# Side-chain requirements of a minibinder against a DnaD N-terminal domain-containing protein

The target was a DnaD N-terminal domain-containing protein from a Dadabacteria bacterium: MSFKKQDKSKIIQIWGDILDEGFTSVPNLLLRYRANLGIKPQHLVLIIDIMSFKWDSQNPFPSYSALAQRAGVAERSIMRLVQDLEEMNLLIRKPRFDEETGAQITTIFDFRPLVQRLIEEMRKTQLEHTKETQTPEPVTRAGGGDKFVTQRRHI

The starting design was an 89-residue minibinder: GLSPAEIAFQLALQAIEEALKEAKENGEKLLSVVVPTPDGNGSIFIRGNAKFITENDLEFFKLQLIQYFSEEQAEELKEKLKAVVEELR

Backbone model:
Amino acid sequence: MSFKKQDKSKIIQIWGDILDEGFTSVPNLLLRYRANLGIKPQHLVLIIDIMSFKWDSQNPFPSYSALAQRAGVAERSIMRLVQDLEEMNLLIRKPRFDEETGAQITTIFDFRPLVQRLIEEMRKTQLEHTKETQTPEPVTRAGGGDKFVTQRRHI
Amino acid sequence: GLSPAEIAFQLALQAIEEALKEAKENGEKLLSVVVPTPDGNGSIFIRGNAKFITENDLEFFKLQLIQYFSEEQAEELKEKLKAVVEELR
């Protein structure tokens, strides 16, 4: 599906007719925390490819064959990358079935575990950052400036 | 009055609702949602034919939101978008 020609947004001004082929948004958290997840560049590209597939076909659920063809690699390479992500608990594979025949058509790649893990990494880093940037401890009567002022008076 | 964070959340809900109205008026299933960020420095964006927006797209939308909204608010915004997508098919 392409963008309407009457859309005058800055995205259309920058990209023009390229947008007719589609546009895949990539969450910055995925880019920021990918190393914390232990994923490699090939895993990241696969995730993005799966998310982009709806623009290249009328089916948002790509087969291993379709993914391999787009990536220019053997199908077994895609299967291995999916297995890696599954073993890392970053995706779940679910069967997709034809409603009329009951036959499995392709696989649904559920990235909810990836998303949950990224949220956890973000929160862990934010907590660590808050502790590192915490201001000095509150001034108390024993350690505060009031103590110094009082002692100056006695000097 | 509403705090700036509460205002931003209500604007996000409104943005999703307005995207549904716009899609219906145009007779096309292209959904385009632009949620302004609470800090005013950017926007959270999702665009696509409602027919092809998957659960992964909704979760990635939530992932963009969680940087700016509480997890409860981000889940609510995601669920509202899901309802809009399902209404458009």
């Amino acid at each position: 599906m392409s963008f309407k020609k009457q859309d005058k947004s800055k995205i259309i001004q920058i990209w023009g007719d390229i947008l007719d082929e589609g546009f895949t948004s990539v969450p910055n958290l995925l880019l920021r925390y990918r190393a914390n997840l232990g994923i490699k560049p090939q895993h990241l590209v696969l995730i993005i490819d799966i998310m982009s597939f709806k623009w290249d076909s009328q089916n948002p659920f790509p087969s291993y064959s379709a993914l391999a063809q787009r990536a220019g690699v053997a199908e077994r390479s895609i299967m291995r990358l999916v297995q890696d992500l599954e073993e890392m608990n970053l995706l779940i594979r679910k069967p997709r079935f034809d409603e009329e025949t009951g036959a499995q058509i392709t696989t649904i790649f559920d990235f909810r575990p990836l998303v949950q893990r990224l949220i956890e990494e973000m929160r862990k880093t934010q907590l660590e950052h808050t502790k590192e940037t915490q201001t000095p401890e509150p001034v108390t009567r024993a350690g505060g400036g009031d103590k110094f002022v009082t002692q100056r008076r006695h000097i | 009055g509403l705090s700036p964070a509460e205002i931003a959340f209500q604007l996000a809900l409104q943005a999703i609702e307005e995207a549904l109205k716009e899609a219906k008026e145009n007779g096309e299933k292209l959904l385009s949602v632009v949620v302004p960020t609470p800090d005013g420095n950017g926007s959270i964006f999702i665009r696509g034919n409602a027919k092809f927006i998957t659960e992964n797209d909704l979760e990635f939308f939530k992932l963009q939101l969680i940087q700016y909204f509480s997890e409860e608010q981000a889940e609510e915004l995601k669920e509202k978008l899901k309802a809009v997508v399902e209404e458009l098919r």

In the starting model, the binder's second helix lay across a largely nonpolar target surface that included P27, L29, I47, M51, V115, I119 and M122, bordered by the basic K54, R112 and R123. A binder strand approached the target's N-terminal region, and a binder loop met target P60 and F61.

All structures and binding effects described here were computed, not measured. Each candidate carried substitutions in the binder and was compared with the baseline, the best design up to that point.

## The second helix and its neighbouring strand

The first candidate was E28D+I66E. Loop residue E28 had no steady partner, while I66, in the second helix, rested on target I119 and M122. With both substitutions in place, the target was predicted to be engaged far worse than by the baseline. No reliable binding mode emerged, plausibly because a carboxylate is costly to bury against two nonpolar side chains.

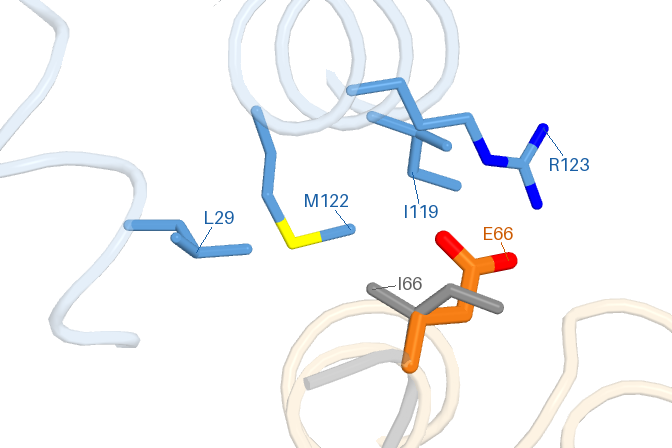
I66E beside target L29, I119, M122 and R123, with the old side chain gray, the new one orange and target residues blue. The close-ups each come from a single predicted structure, whose polar contacts are dashed; the description keeps to bonds found in a majority of the models.

F45N+E71P replaced a second-strand ring lying on target I11 and a third-helix glutamate paired with target R123. The modelled complex appeared much less stable, and its arrangement was uncertain. Asparagine offers little nonpolar surface, and proline both removes the charge and strains a helix, so either could have been responsible.

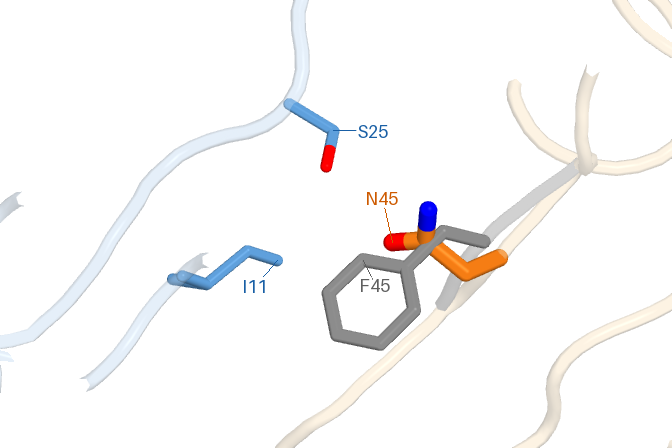
F45N with target I11 and S25.

At the start of the second helix, E55M+D57P removed the acids that formed salt bridges with target R112 and K54, respectively. The pair shifted predicted binding very unfavorably. The binder could not be placed with confidence, perhaps reflecting both the lost charge pairing and a proline-distorted backbone.

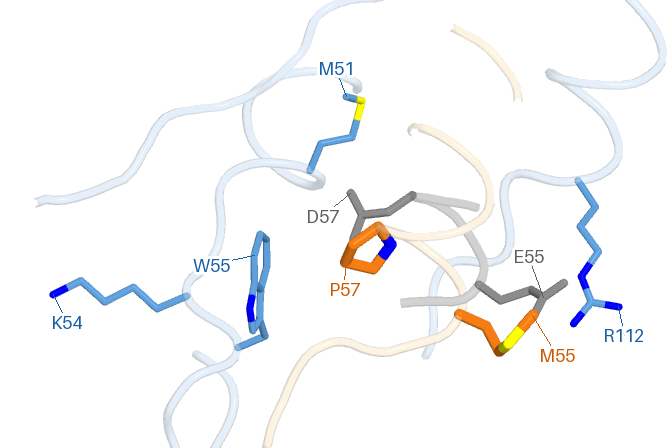
E55M and D57P with target M51, K54, W55 and R112.

I66S+Q67Y altered adjacent helix residues, the first touching target I119 and M122 and the second target L29. Predicted affinity fell sharply, and no dependable complex was obtained. Serine probably left the nonpolar patch uncovered, although the bulky tyrosine may also have interfered.

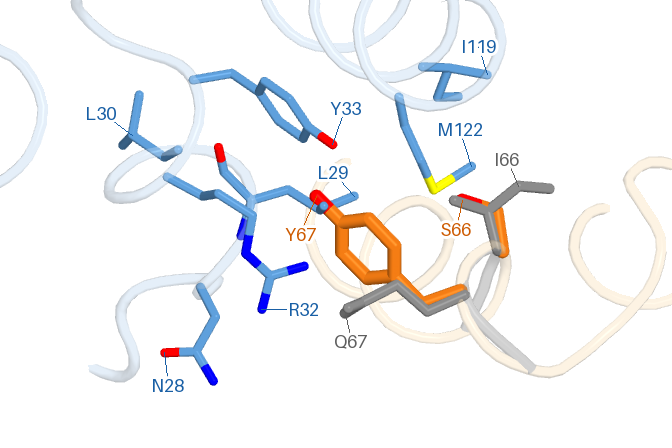
I66S and Q67Y with target N28, L29, R32, I119 and M122.

F45L+E59M changed the ring on target I11 and a helix glutamate that lay against target R112 and V115, forming a salt bridge with the former. This candidate was predicted to be an improved binder and became the baseline. L45 now met target F23 and made a backbone hydrogen bond to target S25, while M59 kept both neighbours without the salt bridge. The smaller leucine may have let the strand settle closer, and methionine suits a valine neighbour, but their contributions were not separated.

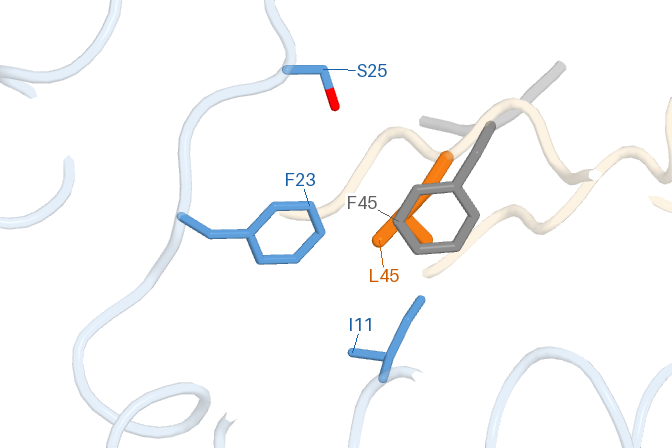
F45L with target I11, F23 and S25.

Next came N41D+Q67E, at a loop position with no steady contact and at the glutamine on target L29. The target was engaged better in the prediction, and both substitutions were carried forward. D41 remained unpartnered, whereas E67 kept target L29 and added a hydrogen bond to target N28 and a salt bridge to target R32. That charge pairing was the likelier source of the gain. Elsewhere, binder L30 reached target W55, and binder T54 left target P60 and F61.

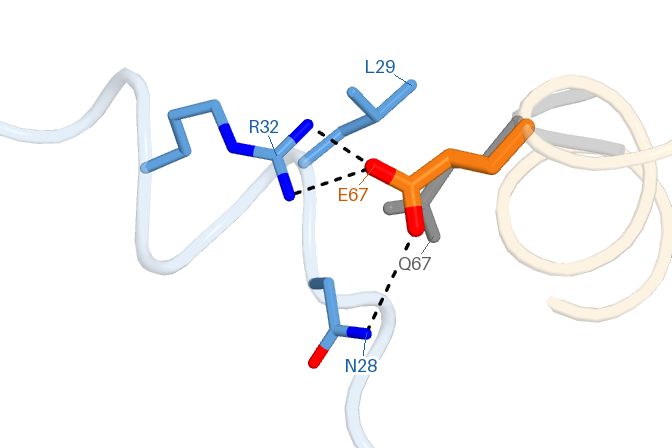
Q67E with target N28, L29 and R32.

## The nonpolar core and its margins

M59Y+F60Y replaced the methionine on target R112 and V115 and the phenylalanine nestled among target P27, I47, M51, L114 and V115. The computed complex appeared far less stable, with no trustworthy geometry. A hydroxyl at position 60 would probably lack room or a polar partner in this pocket, though a second ring at 59 could also have crowded the site.

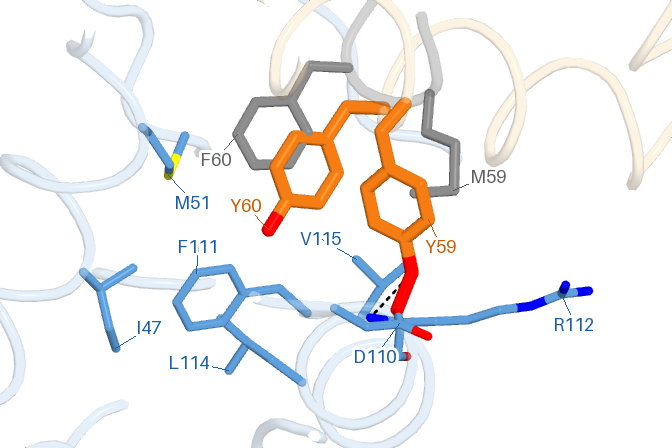
M59Y and F60Y with target I47, M51, R112, L114 and V115.

L11E+I66L combined a first-helix residue lacking steady contacts with the isoleucine that by then touched target L29, I119 and M122. The pair shifted predicted binding favorably and entered the baseline. The binder moved somewhat, with E11 lying against target F3 and L66 retaining target I119 and M122. Leucine preserves nonpolar bulk and suits a helix better than β-branched isoleucine, which may explain a gain that the contacts alone did not.

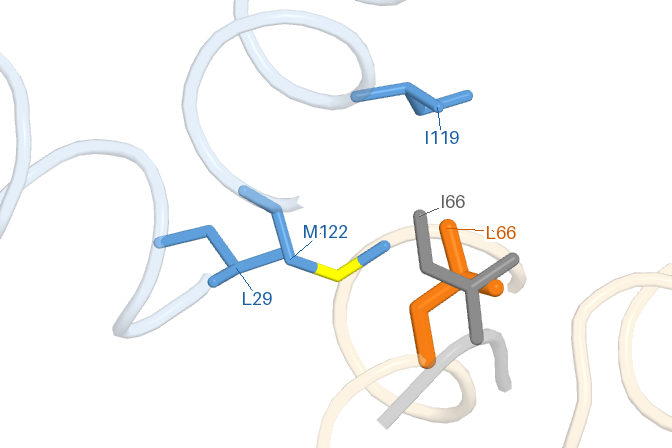
I66L with target L29, I119 and M122.

P36I+Q64F changed a first-strand proline with no regular partner and a helix glutamine resting on target P27. Predicted affinity dropped steeply, and the binder's position was unresolved. The phenyl ring may have been too large for the space beside target P27, although an effect on the strand could not be excluded.

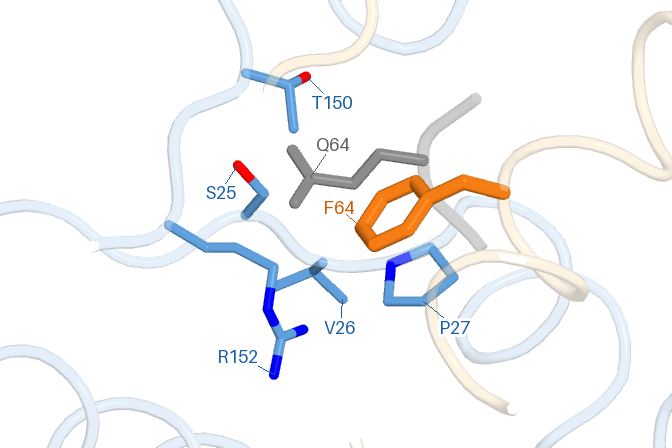
Q64F with target S25, V26, P27, T150 and R152.

L45E+E67Q altered the leucine at target F23 and S25 and the glutamate bonded to target N28 and R32. The prediction was of a severely impaired binder. In a shifted complex, E45 had no steady partner, Q67 only grazed target M122 and R123, and binder R47 lost its salt bridge to target D20. Two anchors had apparently been removed together, one nonpolar and one ionic.

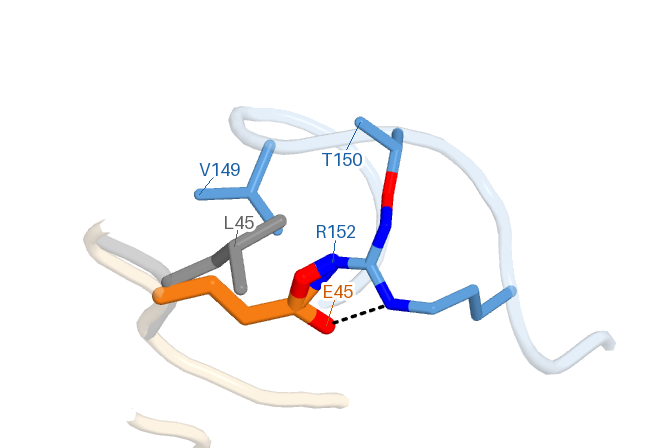
L45E with target V149, T150 and R152.

F60H+L63M replaced the pocket phenylalanine and the leucine one turn along, which touched target P27, V115 and L118. Predicted engagement was far worse than the baseline's, and no convincing placement was found. Histidine, smaller and more polar, probably filled the pocket poorly, while flexible methionine may have loosened the packing beside it.

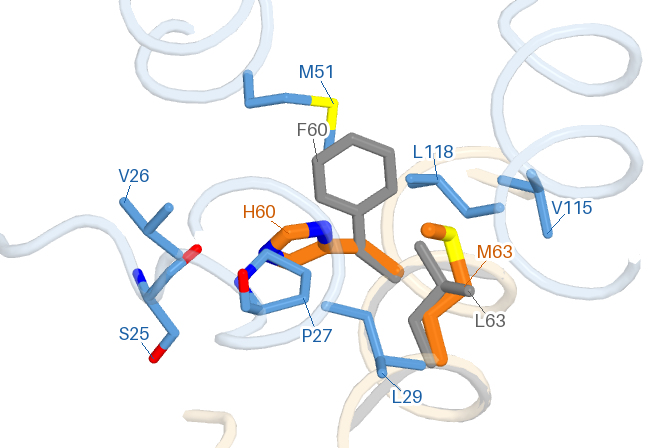
F60H and L63M with target P27, L29, M51, V115 and L118.

Q10L+F52S changed a first-helix residue without steady contacts and the loop phenylalanine lying on target K54, S57 and P60. The modelled complex appeared less stable. L10 found no partner, and S52 kept target K54 and P60 but lost target S57. Serine presumably covered less of this surface than the ring had.

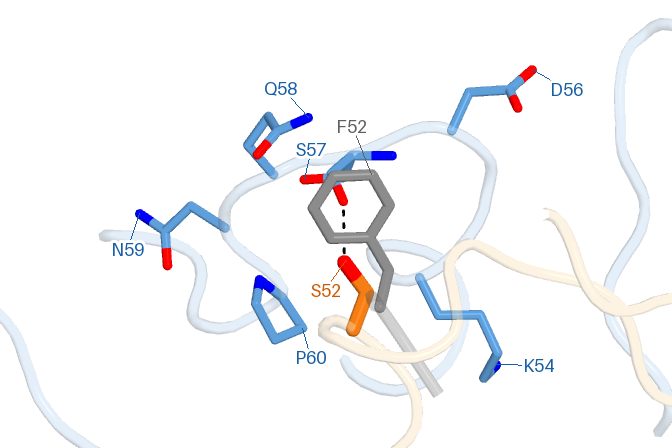
F52S with target K54, S57, Q58 and P60.

V34Y+F60M substituted a first-strand valine touching target K8 and, again, the pocket phenylalanine. Predicted binding shifted unfavorably. The binder moved, Y34 only brushed target I12, and M60 held target P27 and M51 but not I47, L114 or V115. Methionine seemed to have suitable chemistry without the breadth to fill the pocket, though the tyrosine may have shared the blame.

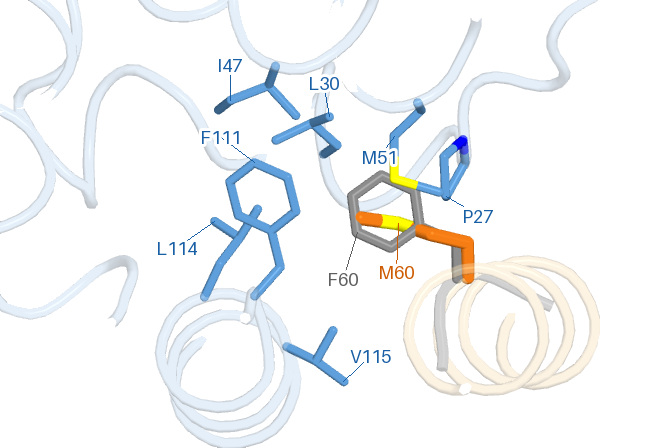
F60M with target P27, I47, M51, L114 and V115.

## The outer helices and loops

E11Q+Y68I changed the glutamate on target F3 and a second-helix tyrosine with no steady contact. Predicted affinity stayed about the same, so the baseline was retained. Neither new residue held a partner. As the binder shifted, its I44 met target I11, L19 and F23 while its L45 left F23, an exchange that may have balanced out.

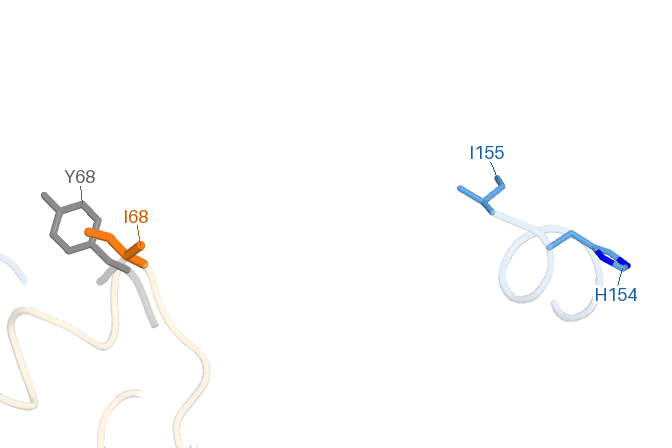
Y68I with target H154 and I155.

L66F+E71A replaced the leucine on target I119 and M122 and the glutamate paired with target R123. This candidate was a poorer binder in the prediction. The complex rearranged, with F66 keeping both nonpolar neighbours and A71 making no steady contact. The lost salt bridge, the larger ring or both could account for the decline.

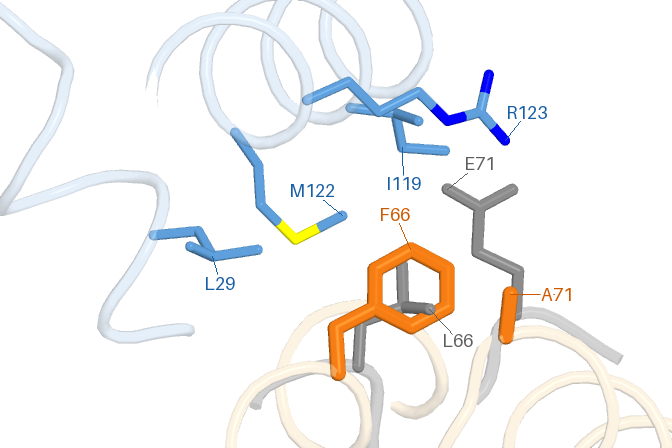
L66F and E71A with target L29, I119, M122 and R123.

G42Q+L66K altered a loop glycine without target partners and the same leucine. The target was predicted to be engaged far worse, and no credible binding mode remained. As with glutamate and serine, a polar side chain at 66 probably mismatched the nonpolar patch, although losing glycine might also have strained the loop.

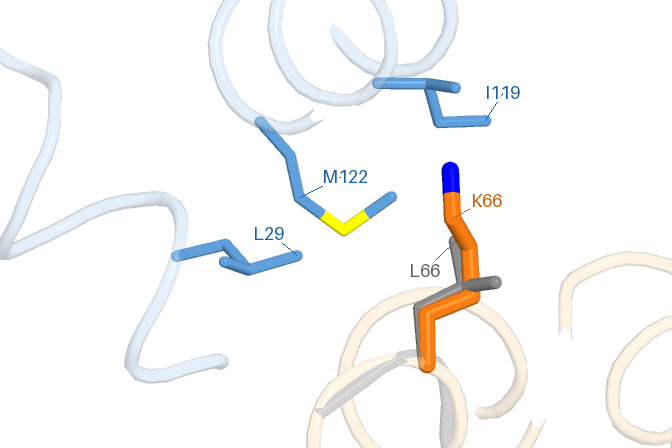
L66K with target L29, I119 and M122.

E11I+P36R changed the contact with target F3 and the unpartnered strand proline. The computed complex appeared about as stable as the baseline, which was kept. I11 had no steady partner, R36 made only marginal contact with target K4 and K8, and binder L45 lost its backbone hydrogen bond. Proline thus seemed dispensable at 36, pointing to Q64F as the likelier liability in P36I+Q64F.

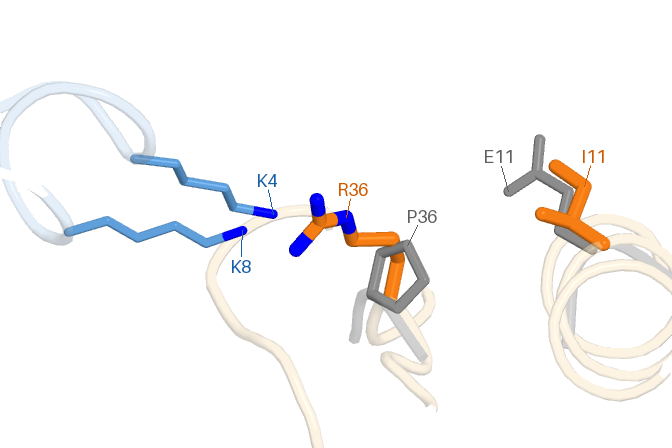
E11I and P36R with target K4 and K8.

E11L+F52L restored the original residue at the target F3 contact and replaced the ring on target K54, S57 and P60. Predicted binding remained about where it was, and neither substitution was adopted. L11 had no steady contact, while L52 lay on target K54, Q58 and P60, apparently supplying enough nonpolar bulk. The tolerance at position 11 suggested that I66L had provided most of the gain from L11E+I66L.

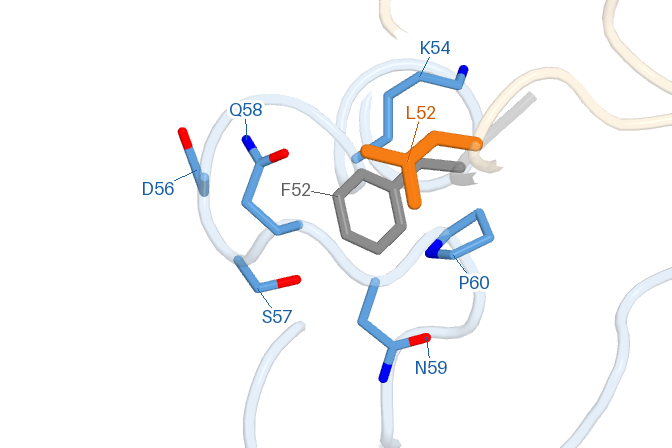
F52L with target K54, S57, Q58 and P60.

## The interface as a whole

The best design carried L11E+N41D+F45L+E59M+I66L+Q67E. It was predicted to bind far better than the starting design, with a confidently modelled interface.

Its sequence was: GLSPAEIAFQEALQAIEEALKEAKENGEKLLSVVVPTPDGDGSILIRGNAKFITENDLMFFKLQLLEYFSEEQAEELKEKLKAVVEELR

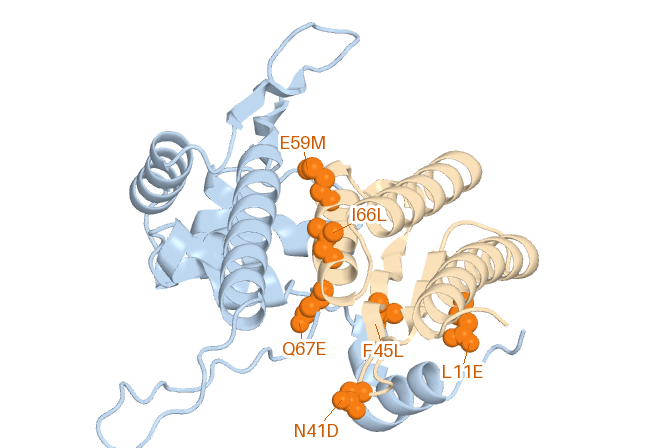
The final complex, with the target pale blue, the binder pale orange and the side chains that differ from the start as orange spheres.

The predictions favored a nonpolar face on the binder's second helix: F60 in the pocket formed by target P27, I47, M51, L114 and V115, flanked by M59 and L63, with L66 on target I119 and M122. Leucine suited binder position 45, beside target F23, and either phenylalanine or leucine served at 52. Around this core, the favored design paired binder D57, E67 and E71 with target K54, R32 and R123, and binder R47 with target D20. Position 11 accepted varied side chains.

Because substitutions came in pairs, individual liabilities remain inferences. The predictions argued against polar or charged residues at binder positions 45 and 66, tyrosine, histidine or methionine at 60, serine at 52, a bulky ring at 64, and prolines in place of the helical acids at 57 and 71.